The target is the flagellar assembly protein FliH from Bacillales.

Target sequence: MSYSKVFKASQLSFMNDVKIIAQPTVKFTLSGDGESPPSPHSEEEGKATHQVHFMLEEAKAEAQAIIDNARKQAQSMEEATDAKVNQWWEENQKKLENLSFEAKQQGYQDGFELGRKDSENELKQQYREKMEQIQHLLNQAYQQKEEIIAEAEPFLLELSTVIASQIIKQELDQSPDKFIELIKQHILRVKEKESITVCVHPDDFDFIQGQRSHLIAMVNGETEIKIFPDHSISSKGCVIRTAFGSVDARIDTQLEEIKKVILEARRVNDQNVVS

Starting binder sequence: SSIILLILKLIIKTLARRFKRYVKESGFSKSVKRKARKLLDDVIAEVDKPTNLRELFLLIVKHIKKLVKVLFFGNLDGNDDDDDDDDDDDKKRG

Here is the predicted structure of the unmutated complex.
Amino acid sequence: MSYSKVFKASQLSFMNDVKIIAQPTVKFTLSGDGESPPSPHSEEEGKATHQVHFMLEEAKAEAQAIIDNARKQAQSMEEATDAKVNQWWEENQKKLENLSFEAKQQGYQDGFELGRKDSENELKQQYREKMEQIQHLLNQAYQQKEEIIAEAEPFLLELSTVIASQIIKQELDQSPDKFIELIKQHILRVKEKESITVCVHPDDFDFIQGQRSHLIAMVNGETEIKIFPDHSISSKGCVIRTAFGSVDARIDTQLEEIKKVILEARRVNDQNVVS
Amino acid sequence: SSIILLILKLIIKTLARRFKRYVKESGFSKSVKRKARKLLDDVIAEVDKPTNLRELFLLIVKHIKKLVKVLFFGNLDGNDDDDDDDDDDDKKRG
């Protein structure tokens, strides 16, 4: 039984022998001069020395017991504190996880609702003016259907000619070859035997003159093609002249003629339908 | 809003049919006339597909682009079907 917890109390068995003794240690316990004791007297002084030693060891055992008990209480407090800190930490981590989850869910719902609303508003804004124009025409239609349709058709044709004009300008900006193709298409519409004159803006003259061989190939090389600069023709426009007439191939003129013919065909068809 | 969309589709079909007649009577080549009339038939067939004004506008822009390329720049896809029928589809409408 060498060291046992009793070994912290290895003097414990020693201390067990002295527990009950009342302790008047305040008396001459100091034995201030005893060091070389006589022999027979030493046996009784040995007994007295044993009692002082026994009382001192008992006091040490009591002091050690107080210290050991204080250490056990301190350890118990430390363990209880650690347990509370761990519990607090776990509770706060769970709270943080719940708050984070709720914040993510709220942020997602708020972002989805805001995104949906913003997208809806952008679409409404993009089409608001067109919807207002159409609504106005629709209201007029309930009053006089034929007049409303007649007004809406020129509006849709005007929109279509603007779109067509922008597309044509884009094609011409992409490549000078597109202007040659435009001229080729207009030459194909001309019935011609001997000669044609292609009138273009002076800024376009050199380019078109350089492409004259392409234009001649279209008419089998039997027709004389002349290129003539004309300041009255806008850039990227042309007029094709023959002995028998001319084709105005200016883009804005062509689109206006198409719009005019389509609008006038409505009047003829409406008169013929009524019976 | 669906009423507005329906009216616009009707007007676009009507304008497409008039444009087909203009093309038929024009001085364009047979290949250009055939291709342009086919594109206009596609407009008439496809104008009912859009479900909102944005889709309808994009359809209009797409077909105007194709028509411009054929009528002004001679972009033919090389199909020269022999379709010389002068008779419009008025009889098929019912």

Every structure and outcome here is a computed prediction, and none comes from measurement.

Q: Binder residues L15, F28 and K65 rest against the target's E153/L157, R189 and I167, respectively. Could L15M/F28I/K65D cost the binder some of its grip?

A: Yes, the predicted grip loosens greatly. M15 meets target L156 and L157, D65 stays on I167, and I28 loses R189. The binder shifts, and its F72 and F73 leave target L182. No single mutation can be blamed.

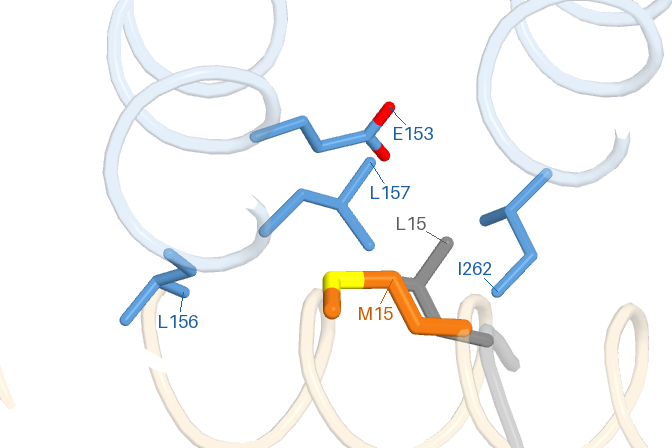
L15M near target E153, L156 and L157, with the old binder laid onto the new pose (old side chain gray, new orange, target residues blue). These views use one predicted model apiece and draw its polar contacts as dashes; the text goes by what most predictions agree on, which may be fewer bonds.

Q: Is L15Q alone, replacing the leucine that touches target E153 and L157, a weaker or stronger partner?

A: Much weaker, the prediction suggests. Q15 hydrogen-bonds to the backbone of target E153 and reaches I262, but the binder moves and loses contacts elsewhere. A polar amide probably suits these greasy surroundings poorly.

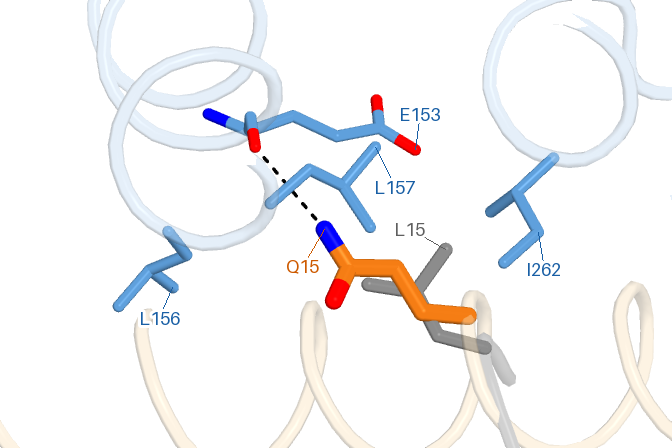
L15Q beside target E153, L157 and I262.

Q: Binder I3 grazes target Y142, I11 lies on E153 and L156, and V68 sits against A164, I167 and I168. Does I3V/I11L/V68F outperform the running best?

A: No, it is predicted to fall far short, and no reliable binding arrangement emerges. Phenylalanine may be too bulky for valine's place, though that mutation is not tested alone.

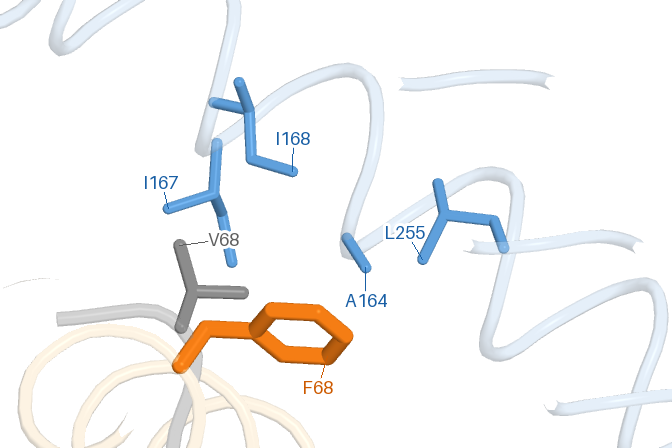
V68F near target A164, I167 and I168, with the variant laid onto the earlier pose.

Q: Binder L8 touches target I134 and L156, while R18 forms a salt bridge with E153 and lies along I262, A265 and the like-charged R266. Should L8I/R18M go into affinity maturation?

A: No, it seems to undermine predicted binding severely, leaving the binder's placement uncertain. Methionine cannot form the salt bridge, a plausible cost, but L8I may also contribute.

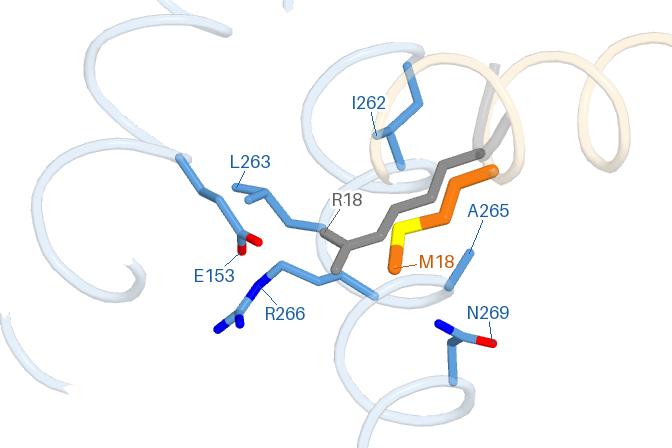
R18M near target E153, I262, A265 and R266.

Q: Binder V32 brushes target Q185, and F72 nestles among I168, L182, Q254 and L255. Could V32A/F72L loosen the binder's hold?

A: Yes, the modelled hold slackens greatly. A32 has no lasting contact. L72 keeps target I168 and L182 and gains a backbone hydrogen bond with Q185, but loses Q254 and L255 as the binder shifts. Leucine may be too small to span this pocket.

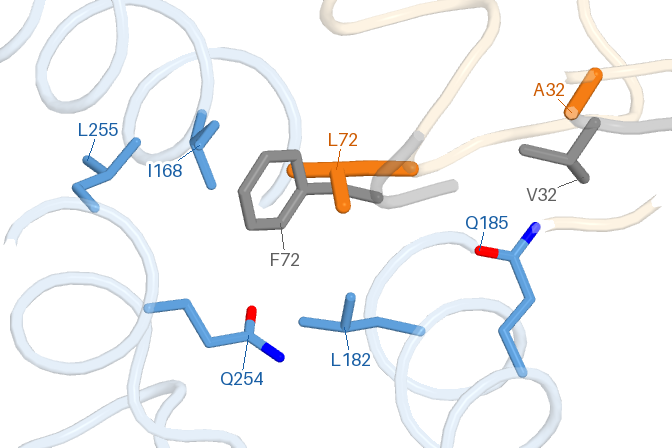
V32A/F72L near target I168, L182, Q254 and L255.

Q: Binder I3, V32 and R54 only skim the target's Y142, Q185 and L123, respectively. Is I3V/V32A/R54V a weaker or stronger partner?

A: Apparently neither in the prediction, so the starting design remains the running best. None of the new residues holds a contact. Since I3V and V32A are tolerated here, their earlier companions, F72L and one or both of I11L and V68F, probably caused those losses.

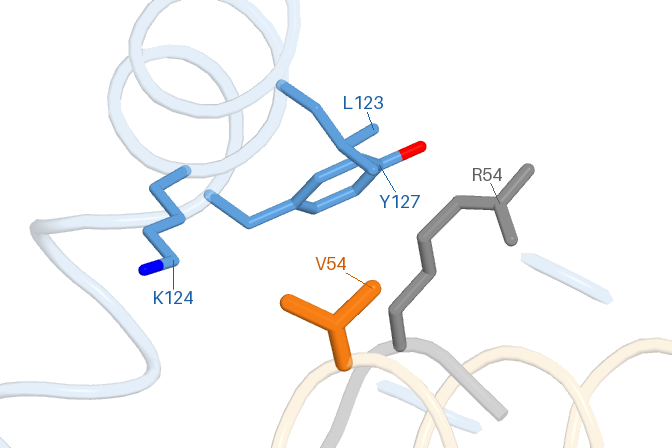
R54V near target L123, K124 and Y127.

Q: Binder I4 leans on target Q135, and F28 on R189. Does I4L/F28V bind better than the running best?

A: No, its predicted binding is worse. Both contacts disappear and the binder moves. Like isoleucine earlier, valine at 28 loses R189, hinting that a ring serves better there, although neither mutation was made alone.

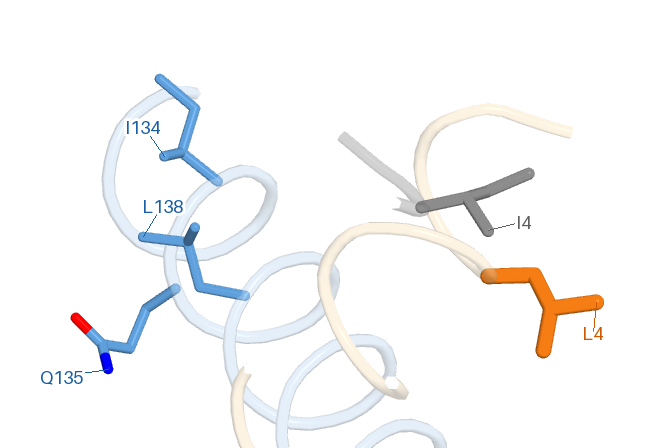
I4L near target I134, Q135 and L138.

Q: Binder F19 presses against target I258 and I262. Should F19W be taken forward?

A: No, it sharply undermines predicted binding, and no dependable pose is found. Tryptophan is also aromatic, so its larger double ring probably crowds a close-fitting site.

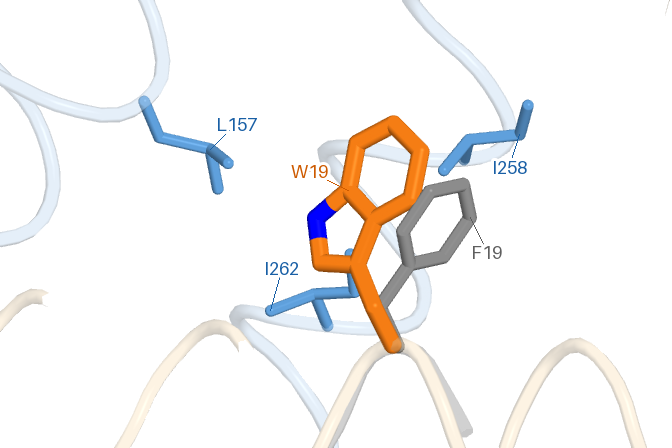
F19W beside target L157, I258 and I262.

Q: In a binder loop, G27 just reaches target R189 and F28 lies against it. Could G27D/F28Y cost some grip?

A: No, the predicted grip tightens, and this variant becomes the running best. The pose adjusts, with both D27 and Y28 against R189. Aspartate complements arginine's positive charge and tyrosine preserves the ring, so either or both may help.

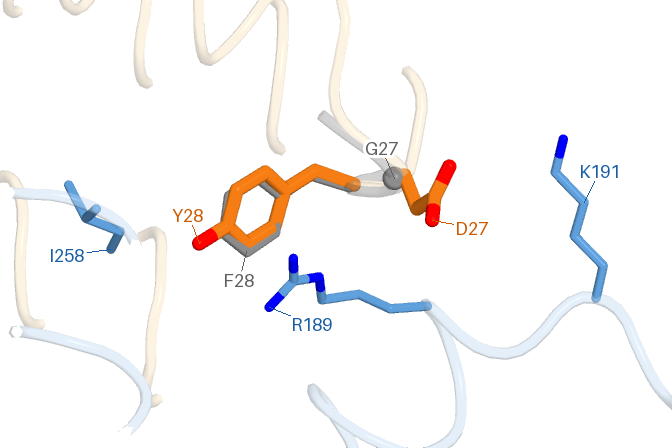
G27D/F28Y near target R189 and K191.

Q: Binder E25 has no persistent target contact, while D27 now touches R189. Is E25L/D27E a weaker or stronger partner?

A: Far weaker, it appears from the model. L25 finds no partner, the binder shifts, and both E27 and Y28 lose target R189. Position 27 keeps its charge, so side-chain length may matter, unless E25L is responsible.

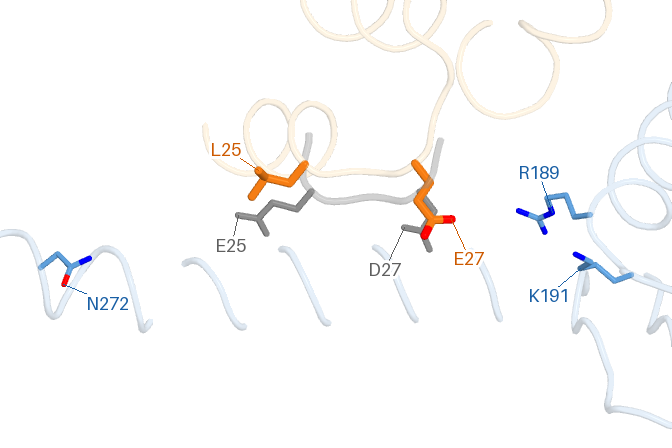
E25L/D27E near target R189, K191 and N272.

Q: Binder Y22 covers target I258 and V261. Does Y22V outperform the running best?

A: No, it is predicted to underperform. V22 touches target V261 and I262 but gives up I258, and the binder's D27 and Y28 lose R189. The large ring seems both to cover hydrophobic surface and to help position the nearby loop.

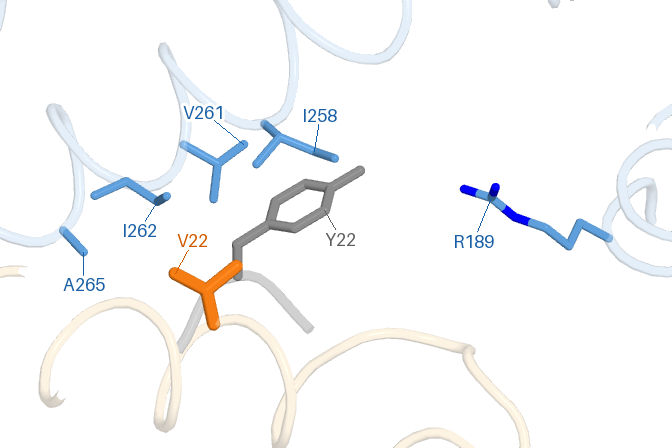
Y22V near target R189, I258, V261 and I262.

Q: In the running best, L15 contacts target L156 and L157, Y22 contacts I258 and V261, and Y28 contacts R189. Should L15K/Y22K/Y28W go into affinity maturation?

A: No, predicted binding suffers badly, with no trustworthy placement. Putting two charged lysines against hydrophobic patches is a likely cause; the tryptophan's effect cannot be separated.

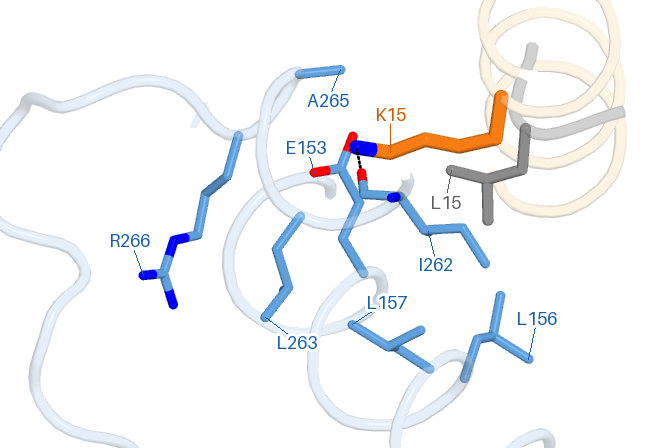
L15K near target E153, L156, L157 and I262.

Q: Binder R21 lightly touches target N269, and E25 has no regular partner. Could R21L/E25M weaken the grip?

A: Yes, the computed grip loosens. Neither new side chain engages the target, although binder F57 picks up target Y127. The contacts do little to explain the loss.

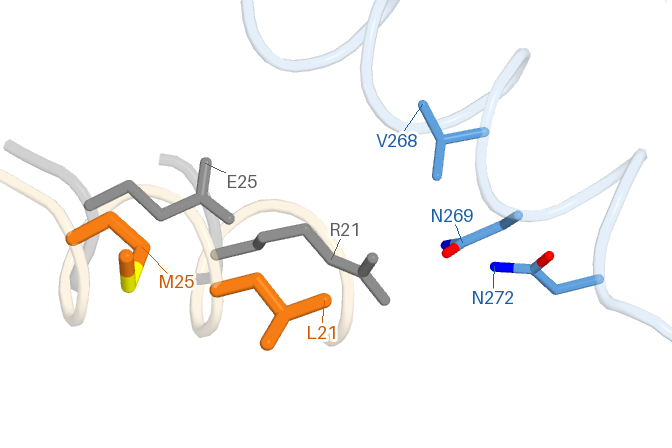
R21L/E25M near target V268, N269 and N272.

Q: Binder T14 makes only glancing contact with target E153. Is T14R a weaker or stronger partner?

A: Stronger, by prediction, and it joins G27D/F28Y in the running best. R14 forms salt bridges with target E146 and E153 and lies against I149. Arginine's length and positive charge likely let it exploit acidic residues that threonine could not.

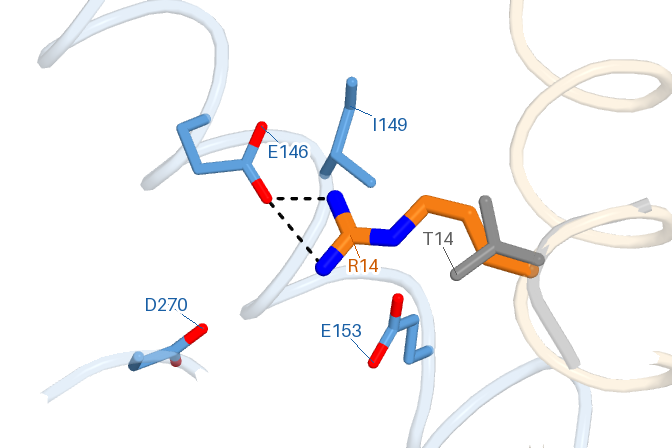
T14R near target E146, I149 and E153, with the old binder laid onto the new pose.

Q: Binder F19 meets target I258 and I262, while F73 touches I168, E171, L172, K178, E181 and L182. Does F19K/F73M beat the running best?

A: No, it is predicted to do far worse, and its position on the target is unresolved. Two well-packed rings go at once, one replaced by a charge, and either change could be costly.

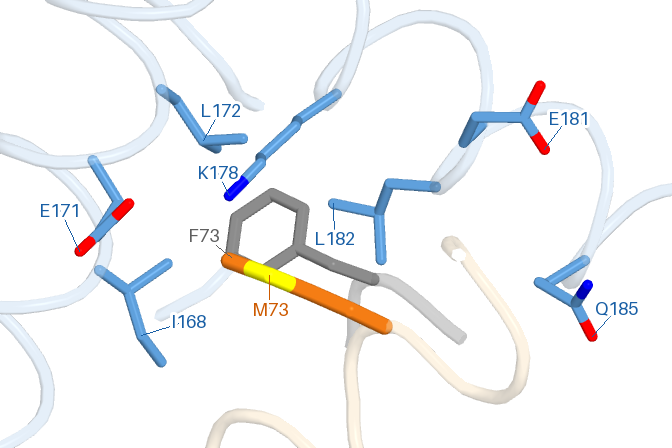
F73M among target I168, E171, L172, K178 and L182.

Q: Binder L8 rests on target L156, L10 skims K145 and I149, and K69 forms a salt bridge with E171. Should L8F/L10I/K69M be taken forward?

A: Yes, it seems to boost predicted binding and becomes the running best. F8 stays on target L156, I10 has no stable contact, and M69 lies against E171 without the salt bridge. Binder I11 gains target A152, while L15 loses E153. Better nonpolar packing may outweigh the lost charge pair, but no mutation earns individual credit.

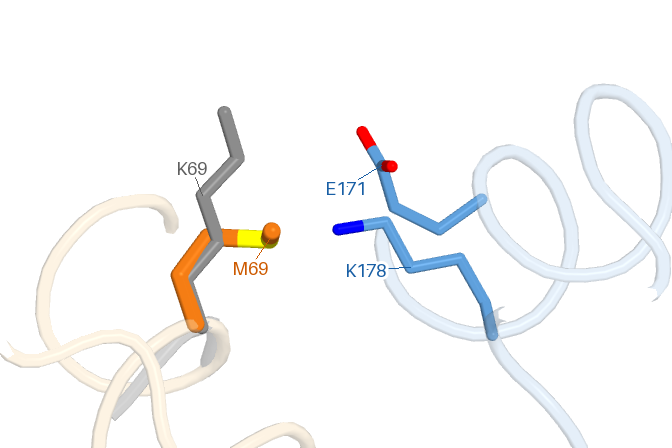
K69M beside target E171 and K178.

The best design overall carries L8F/L10I/T14R/G27D/F28Y/K69M. It is predicted to bind far better than the starting design, with a confidently modelled interface.

Final binder sequence: SSIILLIFKIIIKRLARRFKRYVKESDYSKSVKRKARKLLDDVIAEVDKPTNLRELFLLIVKHIKKLVMVLFFGNLDGNDDDDDDDDDDDKKRG

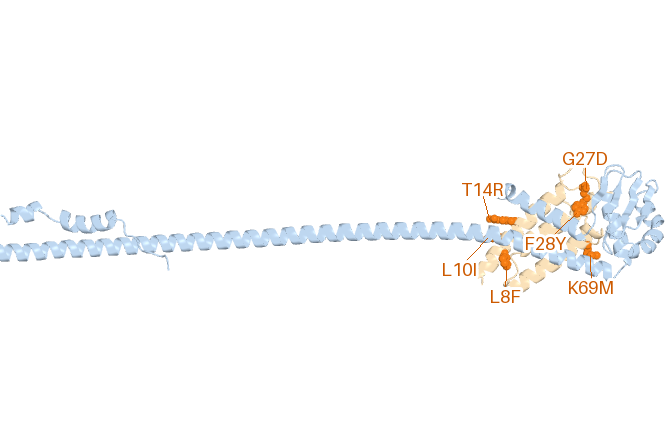
The final complex, with the target pale blue, the binder pale orange and side chains that differ from the start shown as orange spheres.

The predictions favor closely fitted hydrophobic side chains on two binder helices. On the first, F8, I11 and L15 cover target L156 and L157, while F19 and Y22 cover I258, V261 and I262. On the third, F57, V61, I64 and V68 follow the target from S160 to I168, and the rings of F72 and F73 sit around I168 and L182.

Around this core, the models favor complementary charges: binder arginines at 14 and 18 for target E153, and a short acidic residue at 27 beside an aromatic at 28 for target R189. In the final model, D27 forms a salt bridge with R189, and binder R21 hydrogen-bonds to target N269.

The predictions argue against a polar residue at binder position 15, a larger ring at 19, and smaller side chains at 22 and probably 72. Less certainly, they discourage extra bulk at 68 and charges on the hydrophobic patches. Binder positions 3, 32 and 54 appear tolerant of the substitutions tried.